The target is a DUF3303 domain-containing protein from Methanosarcinaceae, with the sequence: MLFLDISTWDPAERDKVMEHFKKLEVPDGIDIINQWIDLSGNRYFVLYEAESAEAYGAFNLPWTDICIIDSVPVMEAAEFMQLLPKYK

The starting binder is a nanobody, numbered sequentially along its chain: QVQLVESGGGLVQTGDSLRLSCAASGRTDSLKSMGWFRQAPGKERELVAAIFIVFGNTYYADFAKGRFTISRDNAKNMLYLRMSSLKPEDTAVYYCAAAERIRNPYKPESYDYWGQGTQVTVSS

Predicted starting complex, target first:
Amino acid sequence: MLFLDISTWDPAERDKVMEHFKKLEVPDGIDIINQWIDLSGNRYFVLYEAESAEAYGAFNLPWTDICIIDSVPVMEAAEFMQLLPKYK
Amino acid sequence: QVQLVESGGGLVQTGDSLRLSCAASGRTDSLKSMGWFRQAPGKERELVAAIFIVFGNTYYADFAKGRFTISRDNAKNMLYLRMSSLKPEDTAVYYCAAAERIRNPYKPESYDYWGQGTQVTVSS
């Protein structure tokens, strides 16, 4: 399943968050497609695949003490347009 | 799409140092991670060290910690492995690997592109 995560942190925590990035662990079942840093500050965007709830948890739970994560299940827009008629 | 060419292997003695180089060419702007793997005869290919390009995170196998250093020259698209305090157990073919995705860096399956390898032989 494809996720777009928007992680937001308190400006006071920025140095701690940067230390977390240096020791990032990428578990089995996680496939990071792309990542972006908010130029206005204090947010990180990551597009990734997680193959299970356990992989999702292993990837995200280590961040939950320093970030608020808005985790959004997403689909390519063209793929969504093929899916939508099936549920009308 | 991406070609990887290793160099710097050879015959050395126990305790010596050696630097391996990997030249990346082609569509290198799409790469997200690179690493060094090794394979001794009769053994499976195993991680030596890896680097995530954007944040520079490094990952090492236990046998490499304290002896080997991975580094990258972004401008030249060069990956390096500095090996020191070499032992006969380090004898293997060393492979450069690269991926367009960030995955578990310890797994060979995480990598999309591979070099042909360079032989390192450490004599007692």

Every structure and outcome described here is a model's prediction, and none is an experimental measurement.

## Candidate 1: K32L+N104F

Carrying K32L+N104F, the binder is predicted to interact with the target far more weakly than the reference, the best design so far and at this point the starting one. In the reference, K32 of CDR1 grazes target I33 and N34, while N104 of CDR3 hydrogen-bonds to target D28. Neither leucine nor phenylalanine has a side chain that can hydrogen-bond, which may explain the loss. The candidate cannot be placed reliably on the target, however, and the effects of the two replacements cannot be separated.

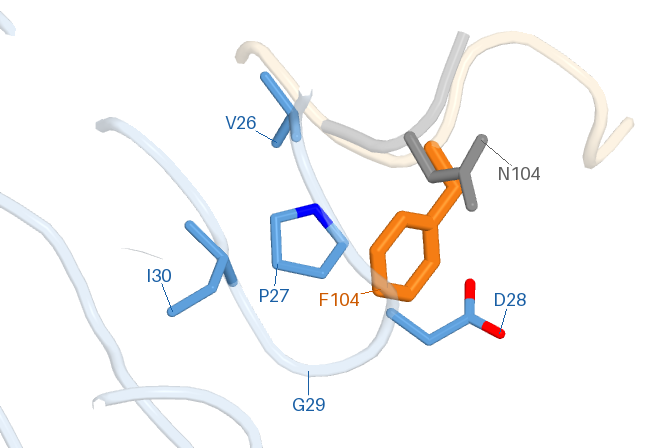
N104F laid onto the reference pose near target V26, P27 and D28, with the old side chain in gray, the new one in orange and target residues in blue. Only one of the repeated predictions is pictured each time, with dashes for its possible hydrogen bonds; the description keeps to bonds found in a majority of the models.

## Candidate 2: I102K

With I102K, the modelled complex appears far less stable than the reference. I102 of CDR3 rests against target I32, a strand residue, and the two are also hydrogen-bonded backbone to backbone. The lysine variant yields no dependable binding geometry. Lysine retains the same backbone groups, so the likely difficulty is a flexible, charged side chain in a place suited to a branched hydrophobic one.

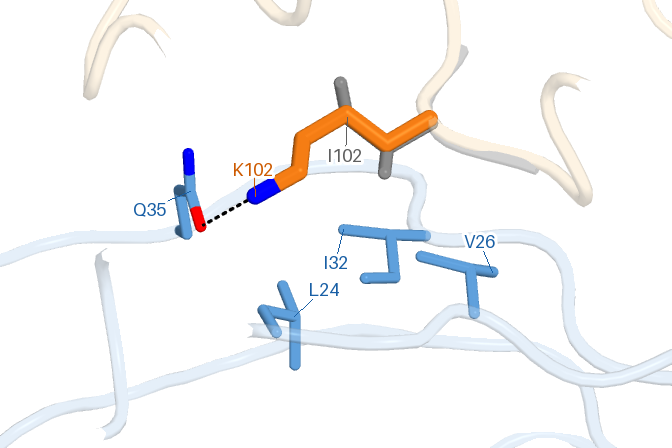
I102K with target L24, V26, I32 and Q35.

## Candidate 3: F55K

F55K sharply weakens predicted affinity for the target. The ring of F55, in CDR2, lies against target F21, Q35, I37 and Y44, a largely aromatic and aliphatic patch. With lysine here, the model finds no convincing arrangement of the complex. The patch probably needs a broad nonpolar partner and offers little compensation for burying a charge.

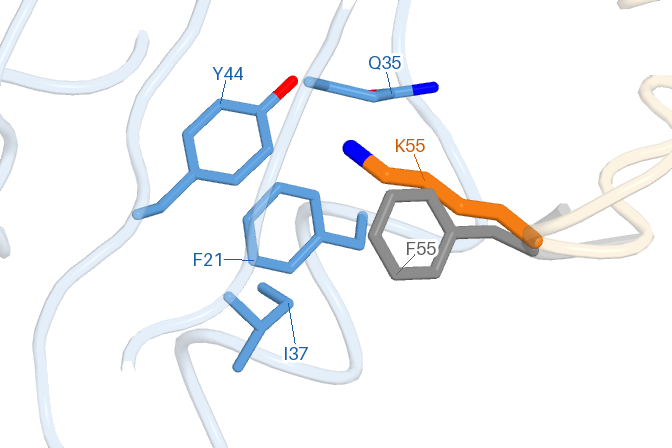
F55K laid onto the reference pose beside target F21, Q35, I37 and Y44.

## Candidate 4: R101K+R103T

With R101K+R103T, the computed interaction is much weaker than that of the reference. Both CDR3 arginines lie against target D31 and form salt bridges with it, and R101 also touches target I33. Lysine preserves the charge but lacks the flat guanidinium group that pairs well with a carboxylate, while threonine is short and neutral. Disrupted pairing with D31 is a plausible cause, although the candidate's placement is uncertain and neither replacement is tested alone.

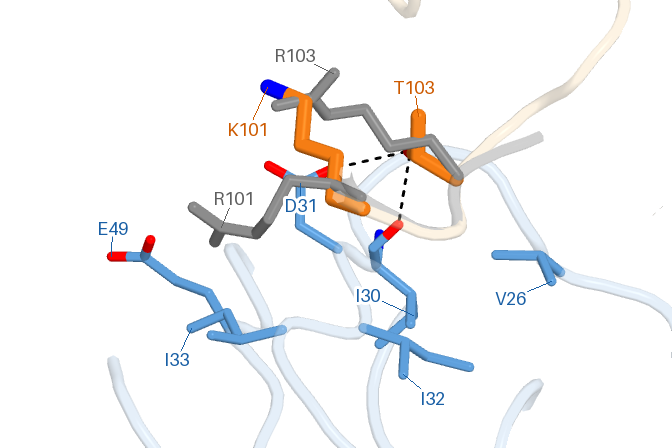
R101K+R103T with nearby target residues, including D31, I32 and I33.

## Candidate 5: N104V

Carrying N104V, the complex appears less stable in the prediction than the reference. Binder N104 gives up its hydrogen bond to target D28, and valine simply sits against target P27 and D28. Elsewhere, binder N57 gains a hydrogen bond to the backbone of target L24. These additions apparently do not make up for leaving the aspartate without its polar partner.

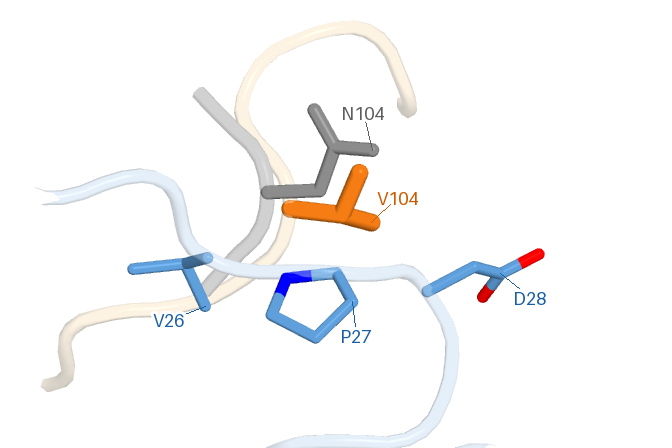
N104V beside target V26, P27 and D28.

## Candidate 6: K107R

K107R improves predicted affinity for the target. K107 of CDR3 only brushes target D28, whereas arginine forms a salt bridge with it. Since the charge is unchanged, the gain probably comes from the longer reach and broader hydrogen-bonding group of arginine. K107R is carried forward, and this candidate becomes the reference.

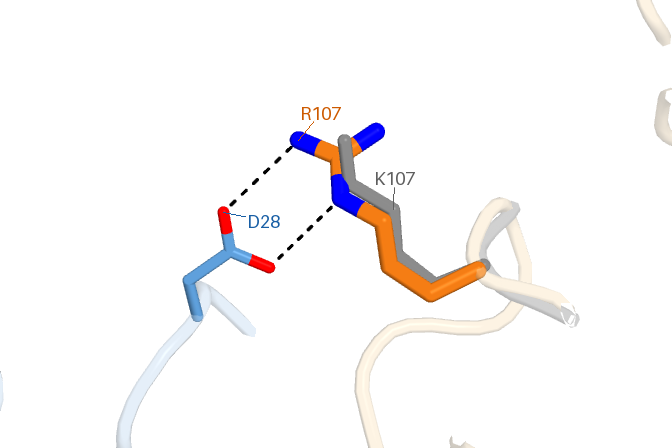
K107R beside target D28.

## Candidate 7: E109S

Carrying E109S, the binder forms a predicted interaction that roughly matches that of the reference. Neither glutamate nor serine at this CDR3 position makes lasting contact with the target, so removing the negative charge seems to matter little. The reference keeps E109.

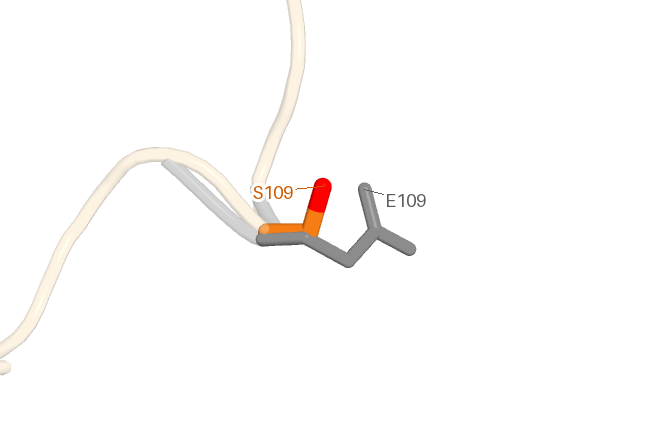
E109S, with no target residue close enough to be drawn.

## Candidate 8: V54A

With V54A, the modelled complex appears more stable than the reference. V54 of CDR2 has no persistent contact with the target, and alanine makes only a glancing one with target Q35. The clearer change is in CDR1, where binder K32 now lies against target N34 and hydrogen-bonds to it. The smaller side chain may let the binder settle closer to this strand, making the benefit indirect. V54A joins K107R in the new reference.

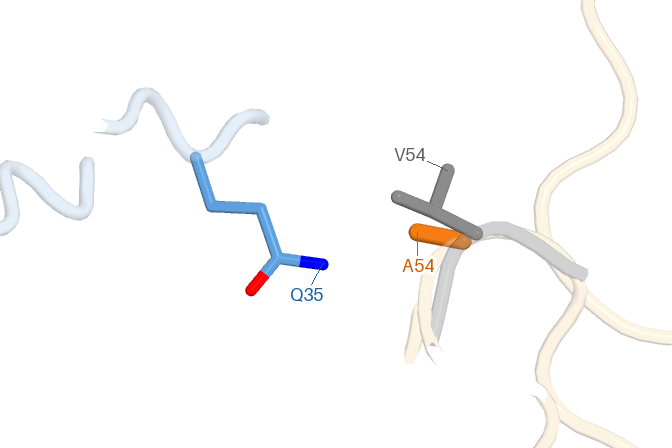
V54A beside target Q35.

## Candidate 9: N104Q

N104Q lowers predicted affinity for the target. Glutamine carries the same amide as the binder's asparagine on a chain one carbon longer, yet it only rests against target P27 and D28, and the hydrogen bond to D28 disappears. Polarity alone thus seems insufficient, and the amide probably has to sit at the distance asparagine provides. N104 is retained.

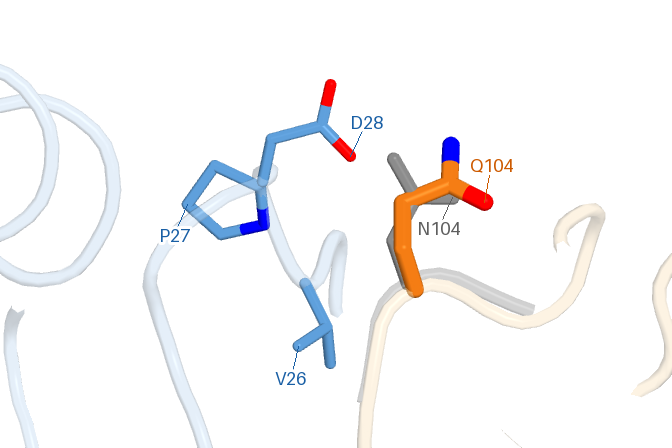
N104Q beside target V26, P27 and D28.

## Candidate 10: T58E

With T58E, the computed interaction is about as strong as that of the reference. Although position 58 lies in CDR2 between the contacting residues N57 and Y59, neither threonine nor glutamate engages the target consistently. The added charge appears to be tolerated without benefit, and the replacement is not kept.

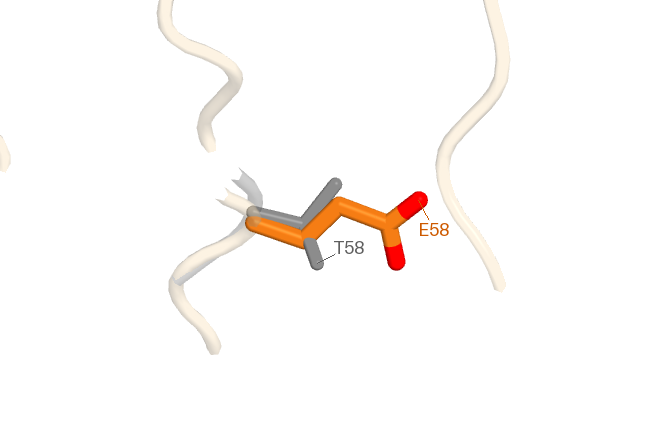
T58E, with no target residue near enough to be shown.

## Candidate 11: N104M

Carrying N104M, the predicted complex appears far less stable than the reference. Like valine and glutamine at this binder position, methionine contacts target P27 and D28 without hydrogen-bonding to the aspartate. The shared loss suggests that this bond is what makes asparagine valuable, although the contacts do not explain why methionine is especially costly. The reference is unchanged.

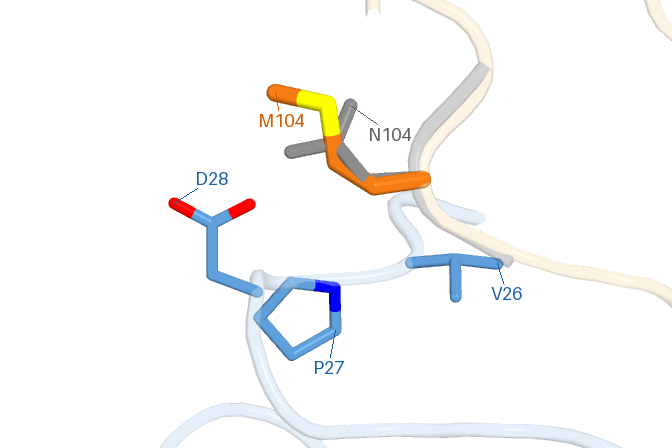
N104M beside target V26, P27 and D28.

## Candidate 12: F52Y+Y59F

F52Y+Y59F raises predicted affinity for the target. In effect, the pair moves a hydroxyl group from one CDR2 ring to another. Y52 keeps the contact that phenylalanine made with target V26 and adds a hydrogen bond to its backbone. F59 loses the tyrosine's hydrogen bond to the backbone of target L24 and lies against target E25 instead.

Other binder residues also engage this target loop more closely. N57 hydrogen-bonds to the L24 backbone, N104 forms a backbone-to-backbone hydrogen bond with V26, and P105 meets E25. A better fit along the whole loop is the likely explanation, though neither replacement can be credited alone. Both enter the new reference.

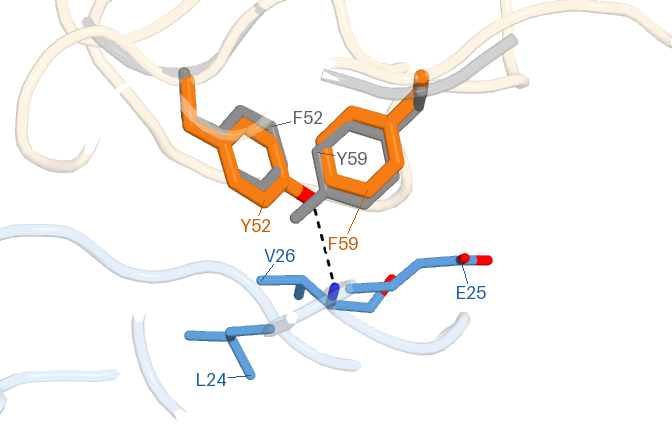
F52Y+Y59F with target L24, E25 and V26.

## Candidate 13: Y52H+R101F

Carrying Y52H+R101F, the binder is expected to interact far more weakly than the reference does. The smaller histidine makes only marginal contact with target V26 and loses the hydrogen bond to its backbone. F101 still touches target I33 but no longer contacts target D31, with which it cannot form a salt bridge.

Binder N104 also loses its backbone bond to V26, and binder P105 and Y106 leave target E25, while binder F55 gains contact with target Y44. The hold on both loop and strand appears to loosen, and either replacement could contribute. Neither is kept.

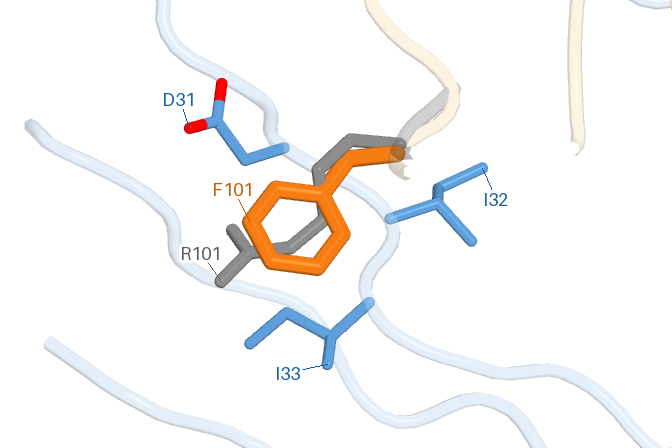
R101F beside target D31, I32 and I33.

## Candidate 14: Y52P

With Y52P, the modelled complex appears less stable than the reference. Proline has neither the reach nor the hydroxyl of tyrosine, and binder position 52 loses contact with target V26. Binder N104 and N57 lose their hydrogen bonds to the backbones of target V26 and F21, respectively, and binder K32 no longer rests against target N34.

Binder F55 picks up contacts with target Q35 and Y44, as does binder F59 with target L24, but these seem not to compensate. This single replacement suggests that Y52 helps seat the surrounding interface, although proline may also distort the binder's backbone. Y52 is retained.

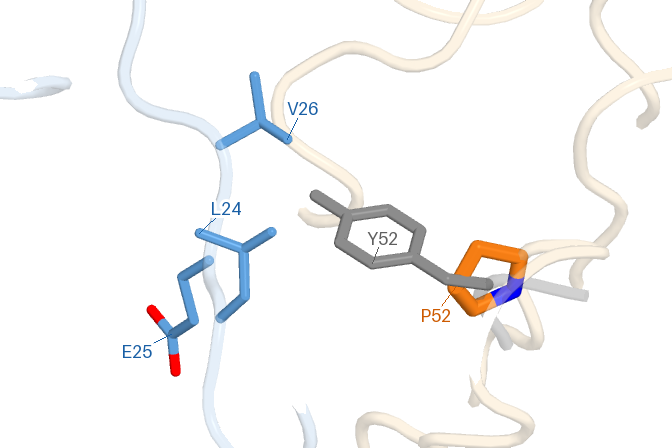
Y52P near target L24, E25 and V26.

## Candidate 15: Y52F+I102V

Y52F+I102V weakens predicted affinity for the target. Binder V102 preserves both the side-chain contact and the backbone hydrogen bond with target I32. Binder F52 still touches target V26 but lacks the hydroxyl needed to bond with its backbone. Binder F59 and P105 lose contact with target E25, and the backbone bond between binder N104 and V26 disappears.

That backbone bond is missing whenever Y52 is replaced, whether by histidine, proline or phenylalanine, which suggests that tyrosine helps hold the target loop against CDR3. A cost from the smaller valine cannot be excluded. The reference stands.

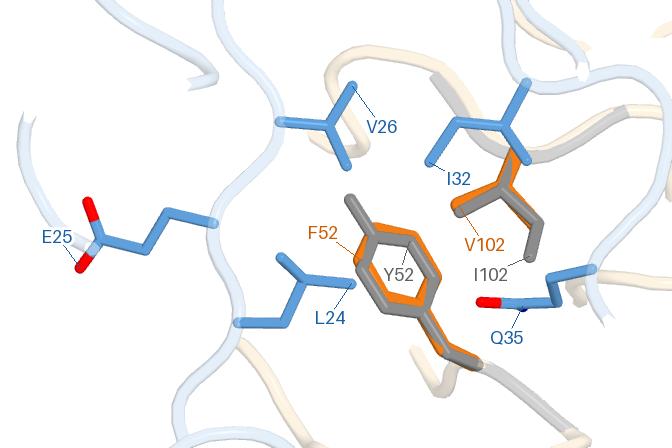
Y52F+I102V with target residues including E25, V26 and I32.

## Candidate 16: R101S+Y106Q

With R101S+Y106Q, the predicted interaction is far weaker than that of the reference. Serine is too short and uncharged to reproduce the contacts of binder R101 with target D31 and I33, and glutamine removes the ring that binder Y106 sets against target E25. No trustworthy model of the complex emerges. Every candidate lacking R101 fares much worse, consistent with a need for its salt bridge, but each also carries a second replacement. This pair is not adopted.

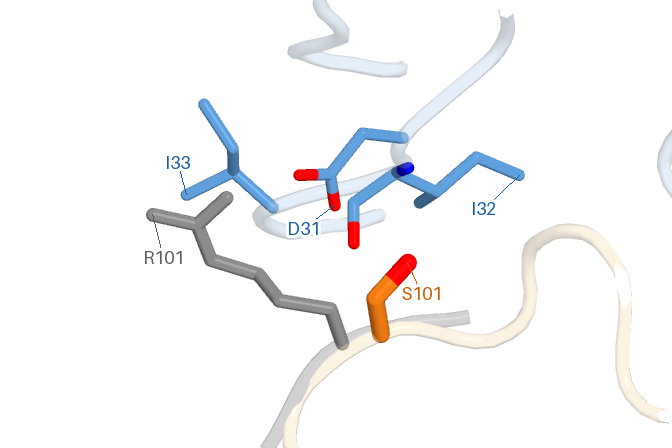
R101S laid onto the reference pose beside target D31, I32 and I33.

## What the predictions favor

The best design overall is candidate 12, which carries F52Y+V54A+Y59F+K107R. Its interface is modelled with confidence, and it is predicted to bind far better than the starting nanobody.

Its sequence is: QVQLVESGGGLVQTGDSLRLSCAASGRTDSLKSMGWFRQAPGKERELVAAIYIAFGNTFYADFAKGRFTISRDNAKNMLYLRMSSLKPEDTAVYYCAAAERIRNPYRPESYDYWGQGTQVTVSS

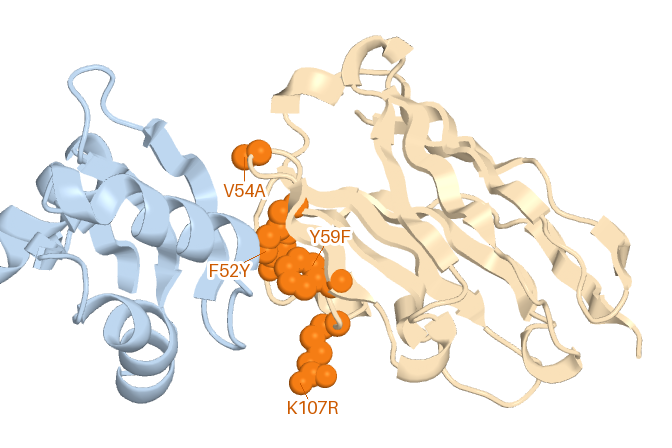
The whole final complex, with the target in pale blue, the binder in pale orange and the side chains that differ from the start as orange spheres.

Along the target loop from L24 to D28, the predictions favor precisely placed polar groups. Binder Y52 supplies a ring and a hydroxyl for V26, while N104 and R107 meet D28 with a short amide and a long positive side chain. Binder F59, P105 and Y106 cover E25, and N57 hydrogen-bonds to the target backbone at F21, K22 and L24, though these roles are less directly tested.

On the adjoining strand, the favored design sets R101 and R103 against target D31 and the hydrophobic I102 against target I32. An aromatic residue at binder position 55 suits target F21. A small residue at binder position 54 is also preferred, apparently because it lets binder K32 reach target N34.

The predictions argue against lysine at binder positions 55 and 102, against longer or nonpolar substitutes for N104, and against removing Y52. With less certainty, since they are only changed in pairs of replacements, the arginines facing D31 are best preserved. The replacements tried at binder positions 58 and 109, which lie off the interface, make little predicted difference.